# Side-chain swaps in a minibinder against GreA

The target was the bacterial transcription elongation factor GreA.

Target sequence: MKEREVPTNHIVDGLKEKLASLERELKVEIPERIRHARELGDLRESGEYETAKDRQGFLQARIAFLRRRIAELSTIDLSRIPRDRIAFGSTVHLKDPDTGEDKVYRLVASEEVNTERGWISPGSPVGQALLGRREGDTVNIRTPNGSRRCEIIRVVTLHDELAAETASP

Starting minibinder sequence: MLSKEKKKEFIDFVKRNGGIDVNDLDWKDKLEEYKAALEIDPETYKRTVKFLKSLGLEPETSIDEIIFVLEYLIKKVREQ

Predicted complex (target, then binder):
């Protein structure tokens, strides 16, 4: 596996590939579809023209969205991520006082969310309750089963993971 | 623009799954509630992705992108 650099590089690369694909469709396929529909110029082709124009508008809007998201993710760097509290990239161990069970969440980019694995976005209700907290803090976690007060028993920040990887062989 | 048939399917989908009446003034507030549901409930996420695929849209979509697409489509329907 290649050495980890910036926490969002693989996400940005994936978004750029999607962006490039959409840009090719907008620049090549859509103009040809519109030109062809217009050159035929009859009522039978008006539906194809409208469909192509609708796709064009959607592609333009989605490309703008992707460009904004790529820019946002590209401004994230390791120096801006806190070392001493829960933040993007943190893995958080909680203790549920009612069951005694550990619960583990990881704060990831929205593109990486997997609720079944406990990979949540910072914007989610659980993520918002955890952001900025430290080991030893008590938090209220809203789950499908209701709100539960939990203790944060361990935080592994992105910095902690990188330091462990560098110290290992 | 969505075809007449797909427009009806979309309107029905957002009302049934998100409680969103596209003609109501509070549709943006309801969409934010739907975003929260997507973040918490895997079944809501799966149904929404499947529905968007049936409209010919991108299959693997982040929650932020899903909400962007839903908002775009609601606005287009309201303009009609």
């Amino acid at each position: 596996m290649k050495e980890r650099e910036v926490p969002t590089n693989h996400i940005v690369d994936g978004l750029k590939e999607k962006l490039a694909s959409l840009e090719r469709e907008l620049k090549v396929e859509i103009p040809e579809r519109i030109r062809h529909a217009r050159e035929l110029g009859d009522l039978r082709e008006s539906g194809e023209y409208e469909t192509a124009k609708d796709r064009q508008g959607f592609l333009q809007a989605r490309i703008a969205f992707l460009r904004r998201r790529i820019a946002e993710l590209s401004t994230i760097d390791l120096s801006r991520i806190p070392r001493d509290r829960i933040a993007f990239g943190s893995t958080v161990h909680l203790k549920d006082p009612d069951t005694g069970e550990d619960k583990v969440y990881r704060l990831v980019a929205s593109e990486e969310v997997n609720t079944e694995r406990g990979w949540i976005s910072p914007g989610s209700p659980v993520g918002q309750a955890l952001l900025g907290r430290r080991e030893g803090d008590t938090v209220n976690i809203r789950t499908p089963n209701g709100s539960r007060r939990c203790e944060i028993i361990r935080v592994v920040t992105l910095h902690d993971e990188l330091a462990a990887e560098t110290a290992s062989p | 623009m969505l075809s007449k048939e797909k427009k009806k399917e979309f309107i029905d989908f957002v009302k049934r799954n998100g409680g969103i009446d596209v003609n109501d003034l509070d549709w943006k507030d309801k969409l934010e509630e739907y975003k929260a549901a997507l973040e918490i409930d895997p079944e809501t996420y799966k149904r929404t992705v499947k529905f968007l695929k049936s409209l010919g849209l991108e299959p693997e979509t982040s929650i932020d992108e899903i909400i962007f697409v839903l908002e775009y489509l609601i606005k287009k329907v309201r303009e009609q």

All structures, and all verdicts on whether a swap strengthened, weakened or maintained binding, came from computation rather than measurement.

1. The starting design served as the initial template. L57I altered a binder loop residue that lay against target F58. The predicted effect was neutral, and the template was kept. Isoleucine reached the same ring, suggesting that either aliphatic shape suited it, although binder E58 stopped packing against target R62.

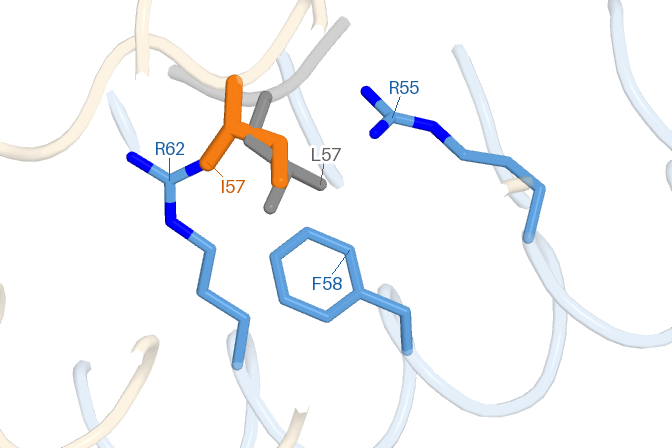
L57I near target R55, F58 and R62, with the old side chain gray, the new one orange and target residues blue. Dashes in these pictures mark polar contacts in a single prediction; the discussion ignores those that don't recur across predictions.

2. E58D shortened a loop residue salt-bridged to target R62, while in helix 4, I63K replaced a contact with target V113 and F68R removed a ring resting on target A61, R62 and F65. Together they were expected to hurt greatly, and no reliable bound arrangement emerged. Placing positive charges on nonpolar contacts was a plausible cause, but no swap was isolated.

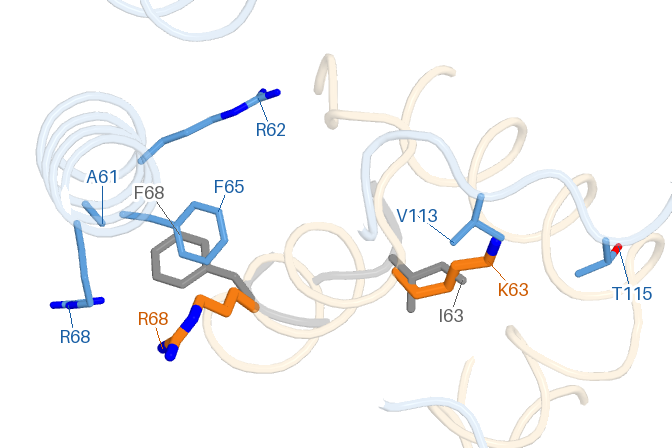
F68R and I63K, overlaid on the template's pose, near target A61, R62, F65 and V113.

3. E65M replaced a helix 4 glutamate that formed salt bridges with target K18 and R62 and leaned on target F65. The predicted effect was strongly negative, leaving the binder's placement uncertain. Methionine offers similar reach without the charge, so pairing with the basic residues probably mattered more than packing alone.

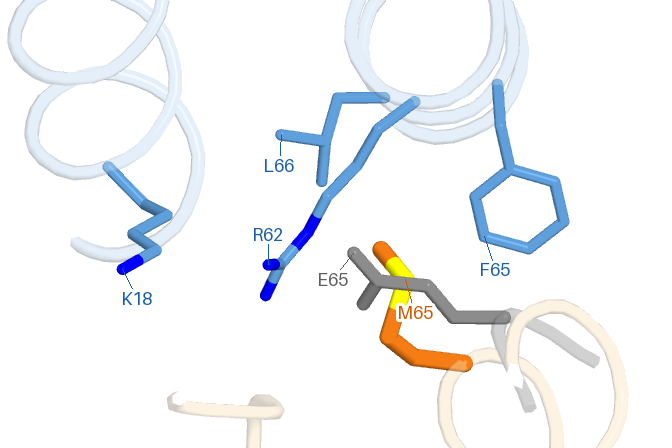
E65M beside target K18, R62, F65 and L66.

4. This variant combined E58W, at the loop's salt bridge to target R62, with D64T, at a helix 4 residue hydrogen-bonded to target S110. It was expected to hurt. Tryptophan still lay against R62 but could not form the salt bridge; threonine kept the hydrogen bond and met target F65. Losing negative charge near basic target residues may have outweighed that packing.

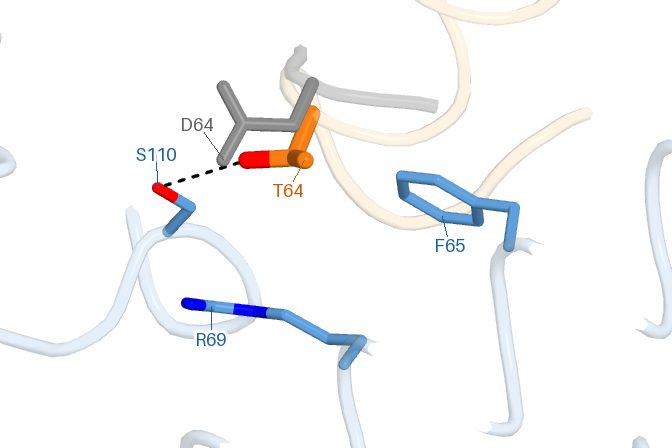
D64T near target F65, R69 and S110.

5. I40D put an acid in helix 2, where isoleucine had rested on target P144. Little change in binding was predicted, and the template stayed. Aspartate only grazed target P125 and R142, and binder E58 no longer packed against target R62. The isoleucine's hydrophobic contact appeared dispensable.

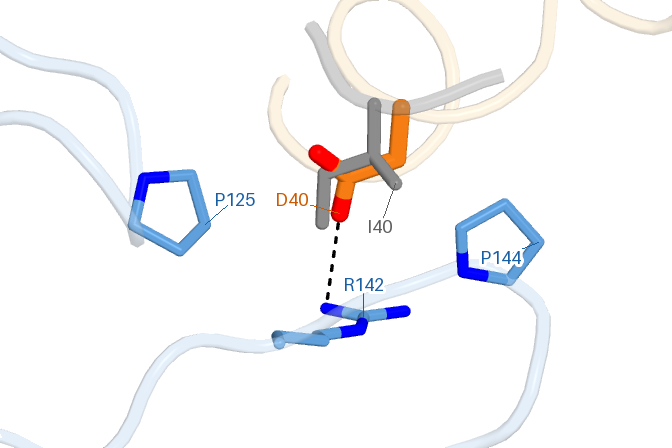
I40D near target P125, R142 and P144.

6. Y34L in helix 2 and L70F in helix 4 changed residues with no persistent target contact. The predicted effect was positive, and the variant became the template. Neither new residue engaged the target, but binder I40 now met target R142, and binder E58 gained a salt bridge to target K18 while losing its packing on R62. Altered packing within the binder may have shifted the interface indirectly.

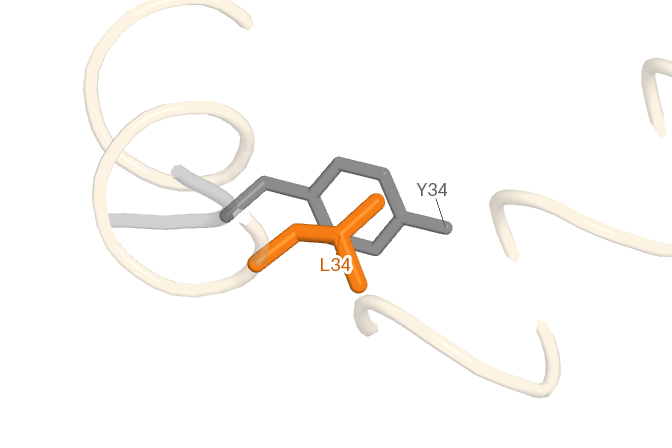
Y34L, with no target residue close enough to be drawn.

7. I63Y and Y72I both fell in helix 4. I63 had touched target V113, while Y72 had covered target F58 and A61 and hydrogen-bonded to the F58 backbone. The pair was expected to hurt. Y63 still met V113, but I72 retained only the packing on F58, and binder I40 lost target R142. The missing tyrosine ring and hydroxyl at 72 offered a likely, though unisolated, explanation.

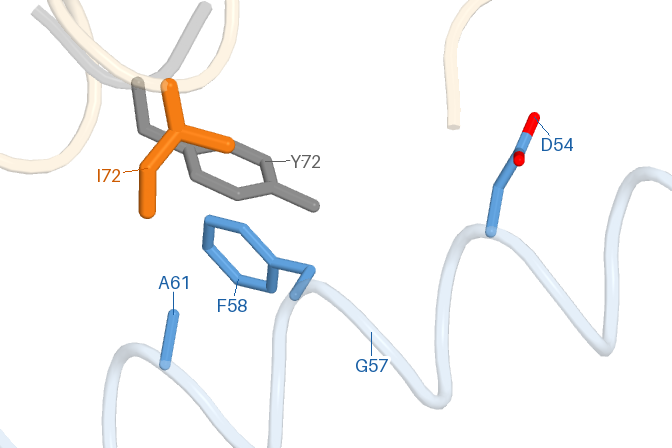
Y72I beside target D54, G57, F58 and A61.

8. I40Q replaced the helix 2 contact with target R142. It came with the loop swaps E60F, at a residue with no lasting target contact, and T61S, at one that brushed target K18 and R62. This combination was expected to help and became the template. F60 settled against target R62, while Q40 and S61 made only glancing contacts. The backbone of binder P59 gained hydrogen bonds to target K18 and R62, and binder S62 reached target S110. A better-seated loop may have outweighed the loss of salt bridges from binder K46 to target E116 and binder E58 to target K18.

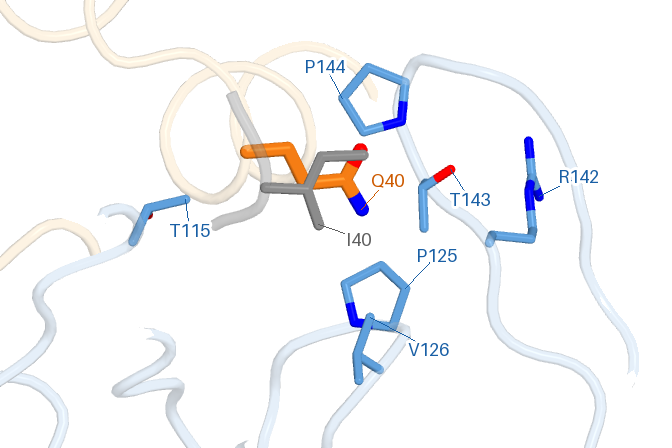
I40Q near target T115, P125, R142 and P144.

9. F68S exchanged the helix 4 ring lying on target A61 and F65 for a small polar group. A large negative effect was predicted, with no dependable docking geometry. Serine could cover little of that nonpolar surface, which suggested that the phenylalanine was an anchor.

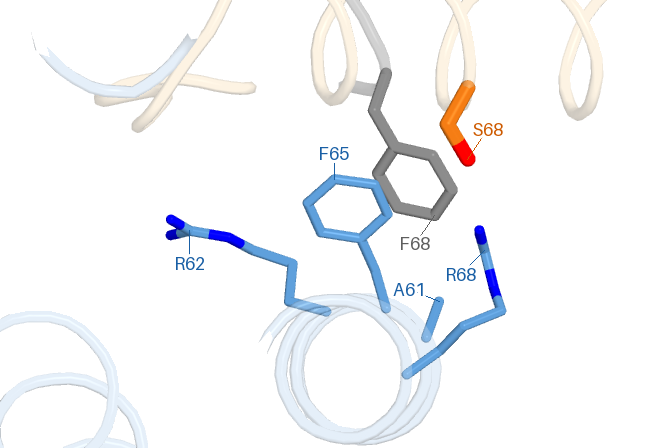
F68S beside target A61, R62, F65 and R68.

10. E9K in helix 1 and R47E in helix 3 reversed the charges of residues that did not regularly touch the target. The predicted effect was negligible, and the template was retained. Both replacements stayed clear of the interface, and their opposing changes preserved the net charge.

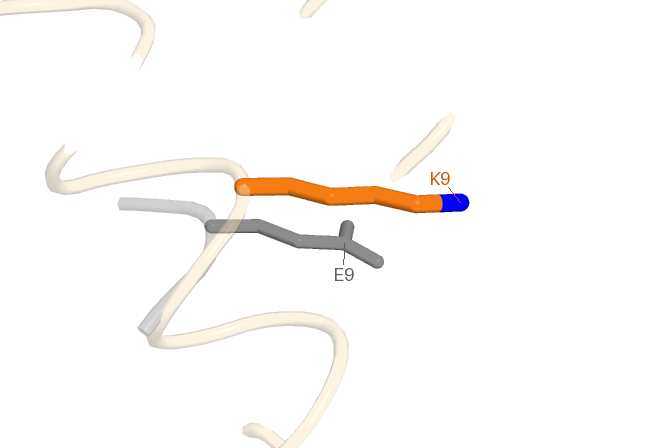
E9K, with no target residue near enough to appear.

11. F60M changed the loop residue resting on target R62. The swap was expected to help and was carried into the template. Methionine kept that packing, and its backbone gained a hydrogen bond to target K18. The more flexible side chain may have let the main chain adopt a better position.

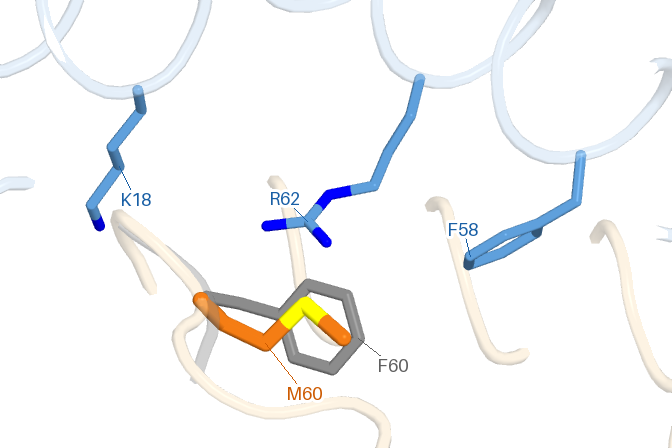
F60M near target K18, F58 and R62.

12. Q40S shortened the helix 2 residue that by now lay against target P144, and S61F enlarged the loop residue against target K18. The predicted effect was strongly negative. S40 only skimmed target T115 and P144, whereas F61 pressed on target L15 and K18. Since position 40 had tolerated aspartate, crowding by the new ring seemed the likelier cause.

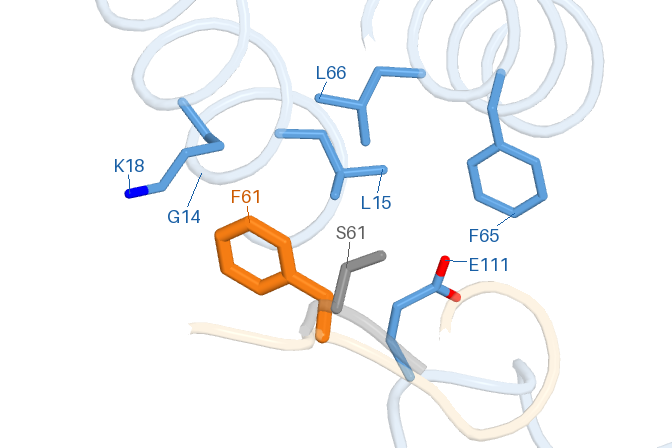
S61F among target L15, K18, F65, L66 and E111.

13. E39L altered a helix 2 residue that touched target S124 and shared a backbone hydrogen bond with target T115. In helix 4, F68H replaced the ring on target A61 and F65, and K76R changed a residue without stable target contact. The variant was expected to hurt badly, and its position on the target was unresolved. A smaller, more polar ring at 68 would fit the serine result, though the other swaps could have contributed.

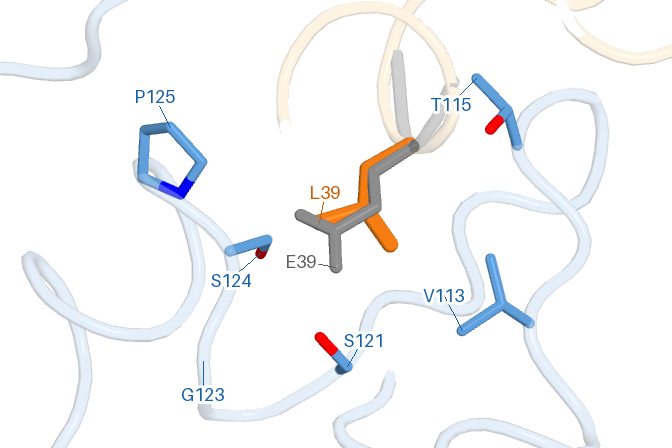
E39L, overlaid on the template's pose, near target T115, S121, S124 and P125.

14. A36R enlarged a helix 2 residue against target P125, L57Y altered the loop contact with target F58, and E65Q neutralized the glutamate that paired with target R62 and touched F65. The predicted effect was sharply negative, and no convincing complex formed in the model. Glutamine preserves shape but not charge, echoing the methionine result, although added bulk at 36 or 57 might also have interfered.

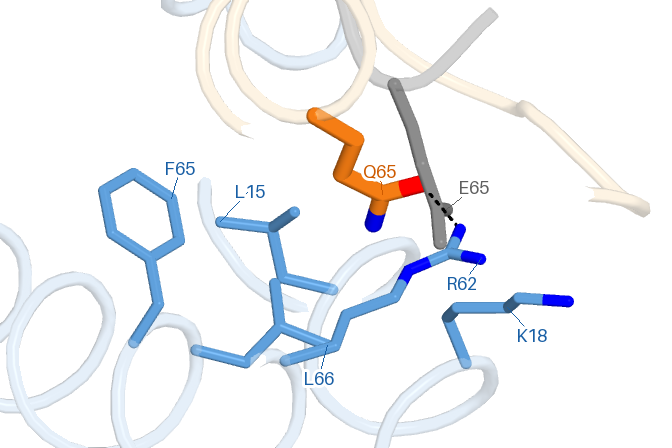
E65Q beside target K18, R62, F65 and L66.

15. M1R changed the binder's N-terminal residue, which met target D54 through packing and a backbone hydrogen bond. It was joined by L57Y, against target F58, and E65I, at the salt bridge to target R62. The set was expected to hurt severely and gave no trustworthy binding mode. Loss of the acid could have sufficed, so the individual effects of M1R and L57Y remained unknown.

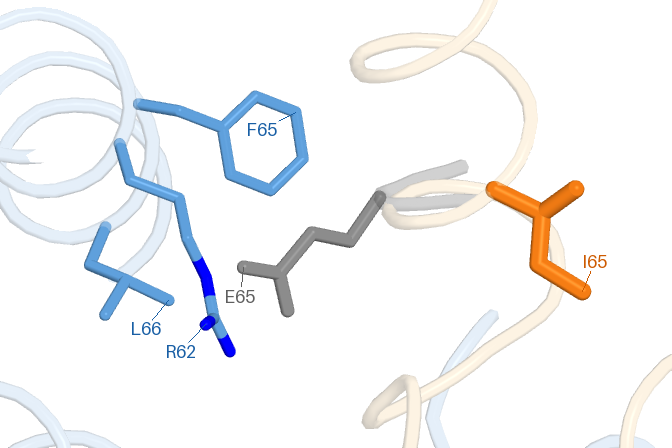
E65I, overlaid on the template's pose, near target R62, F65 and L66.

16. I63T made a helix 4 residue smaller and more polar at a point where it now only brushed target V113. Binding was predicted to be essentially unchanged, and the template stood. Threonine lightly touched target S110, and binder E39 lost its packing on target S124. Position 63 appeared peripheral.

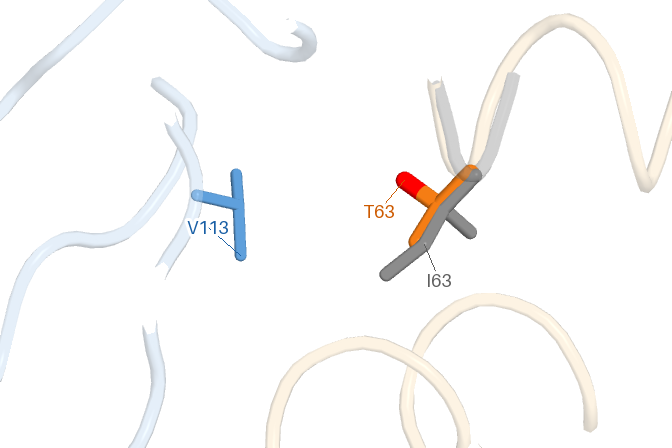
I63T near target V113.

17. Q40E added charge at the contact with target P144, E65V removed the acid paired with target R62, and K76R changed a residue off the interface. The predicted effect was heavily negative, with no well-defined placement. Because an acid at 40 had been tolerated earlier, the lost salt bridge was the leading suspect.

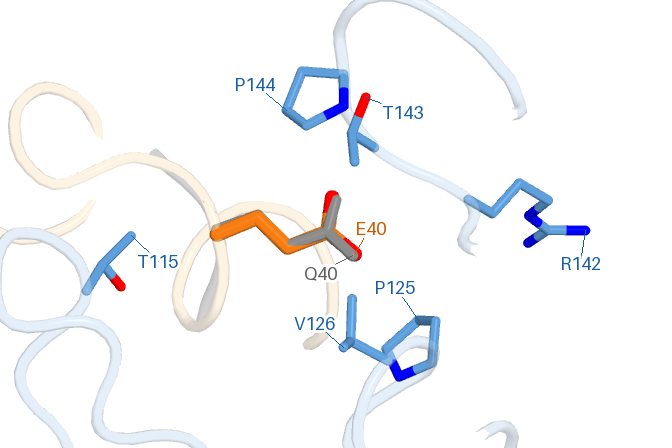
Q40E, overlaid on the template's pose, near target T115, P125, R142 and P144.

The best design was variant 11, which carried Y34L, I40Q, T61S, L70F and methionine in place of E60. It was predicted to bind far better than the starting design, with a confidently modelled interface.

Final minibinder sequence: MLSKEKKKEFIDFVKRNGGIDVNDLDWKDKLEELKAALEQDPETYKRTVKFLKSLGLEPMSSIDEIIFVFEYLIKKVREQ

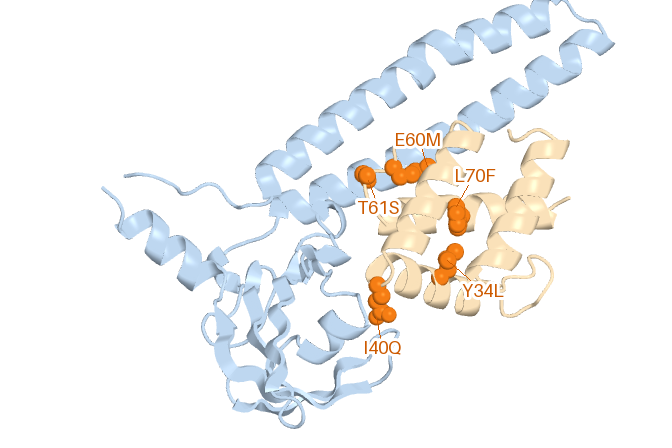
The final complex, with the target pale blue, the binder pale orange and side chains that differ from the start as orange spheres.

The predictions favored a binder whose helix 4 matched both the charge and the nonpolar surface of the target helix bearing F58, A61, R62 and F65. The clearest preferences were for glutamate at binder position 65, paired with target R62, and phenylalanine at 68, covering target A61 and F65. Every variant that replaced either fared far worse in the models. With less direct support, they favored tyrosine at 72, for packing and a hydrogen bond to the target F58 backbone, and aspartate at 64, beside target S110.

In the preceding binder loop, the models favored leucine or isoleucine at 57, methionine over phenylalanine at 60, and a small residue at 61, with the backbone placed to accept hydrogen bonds from target K18 and R62. Binder positions 40 and 63 tolerated some polar replacements. The changes to avoid were an uncharged residue at 65, a small or polar one at 68 and, more tentatively, a bulky ring at 61.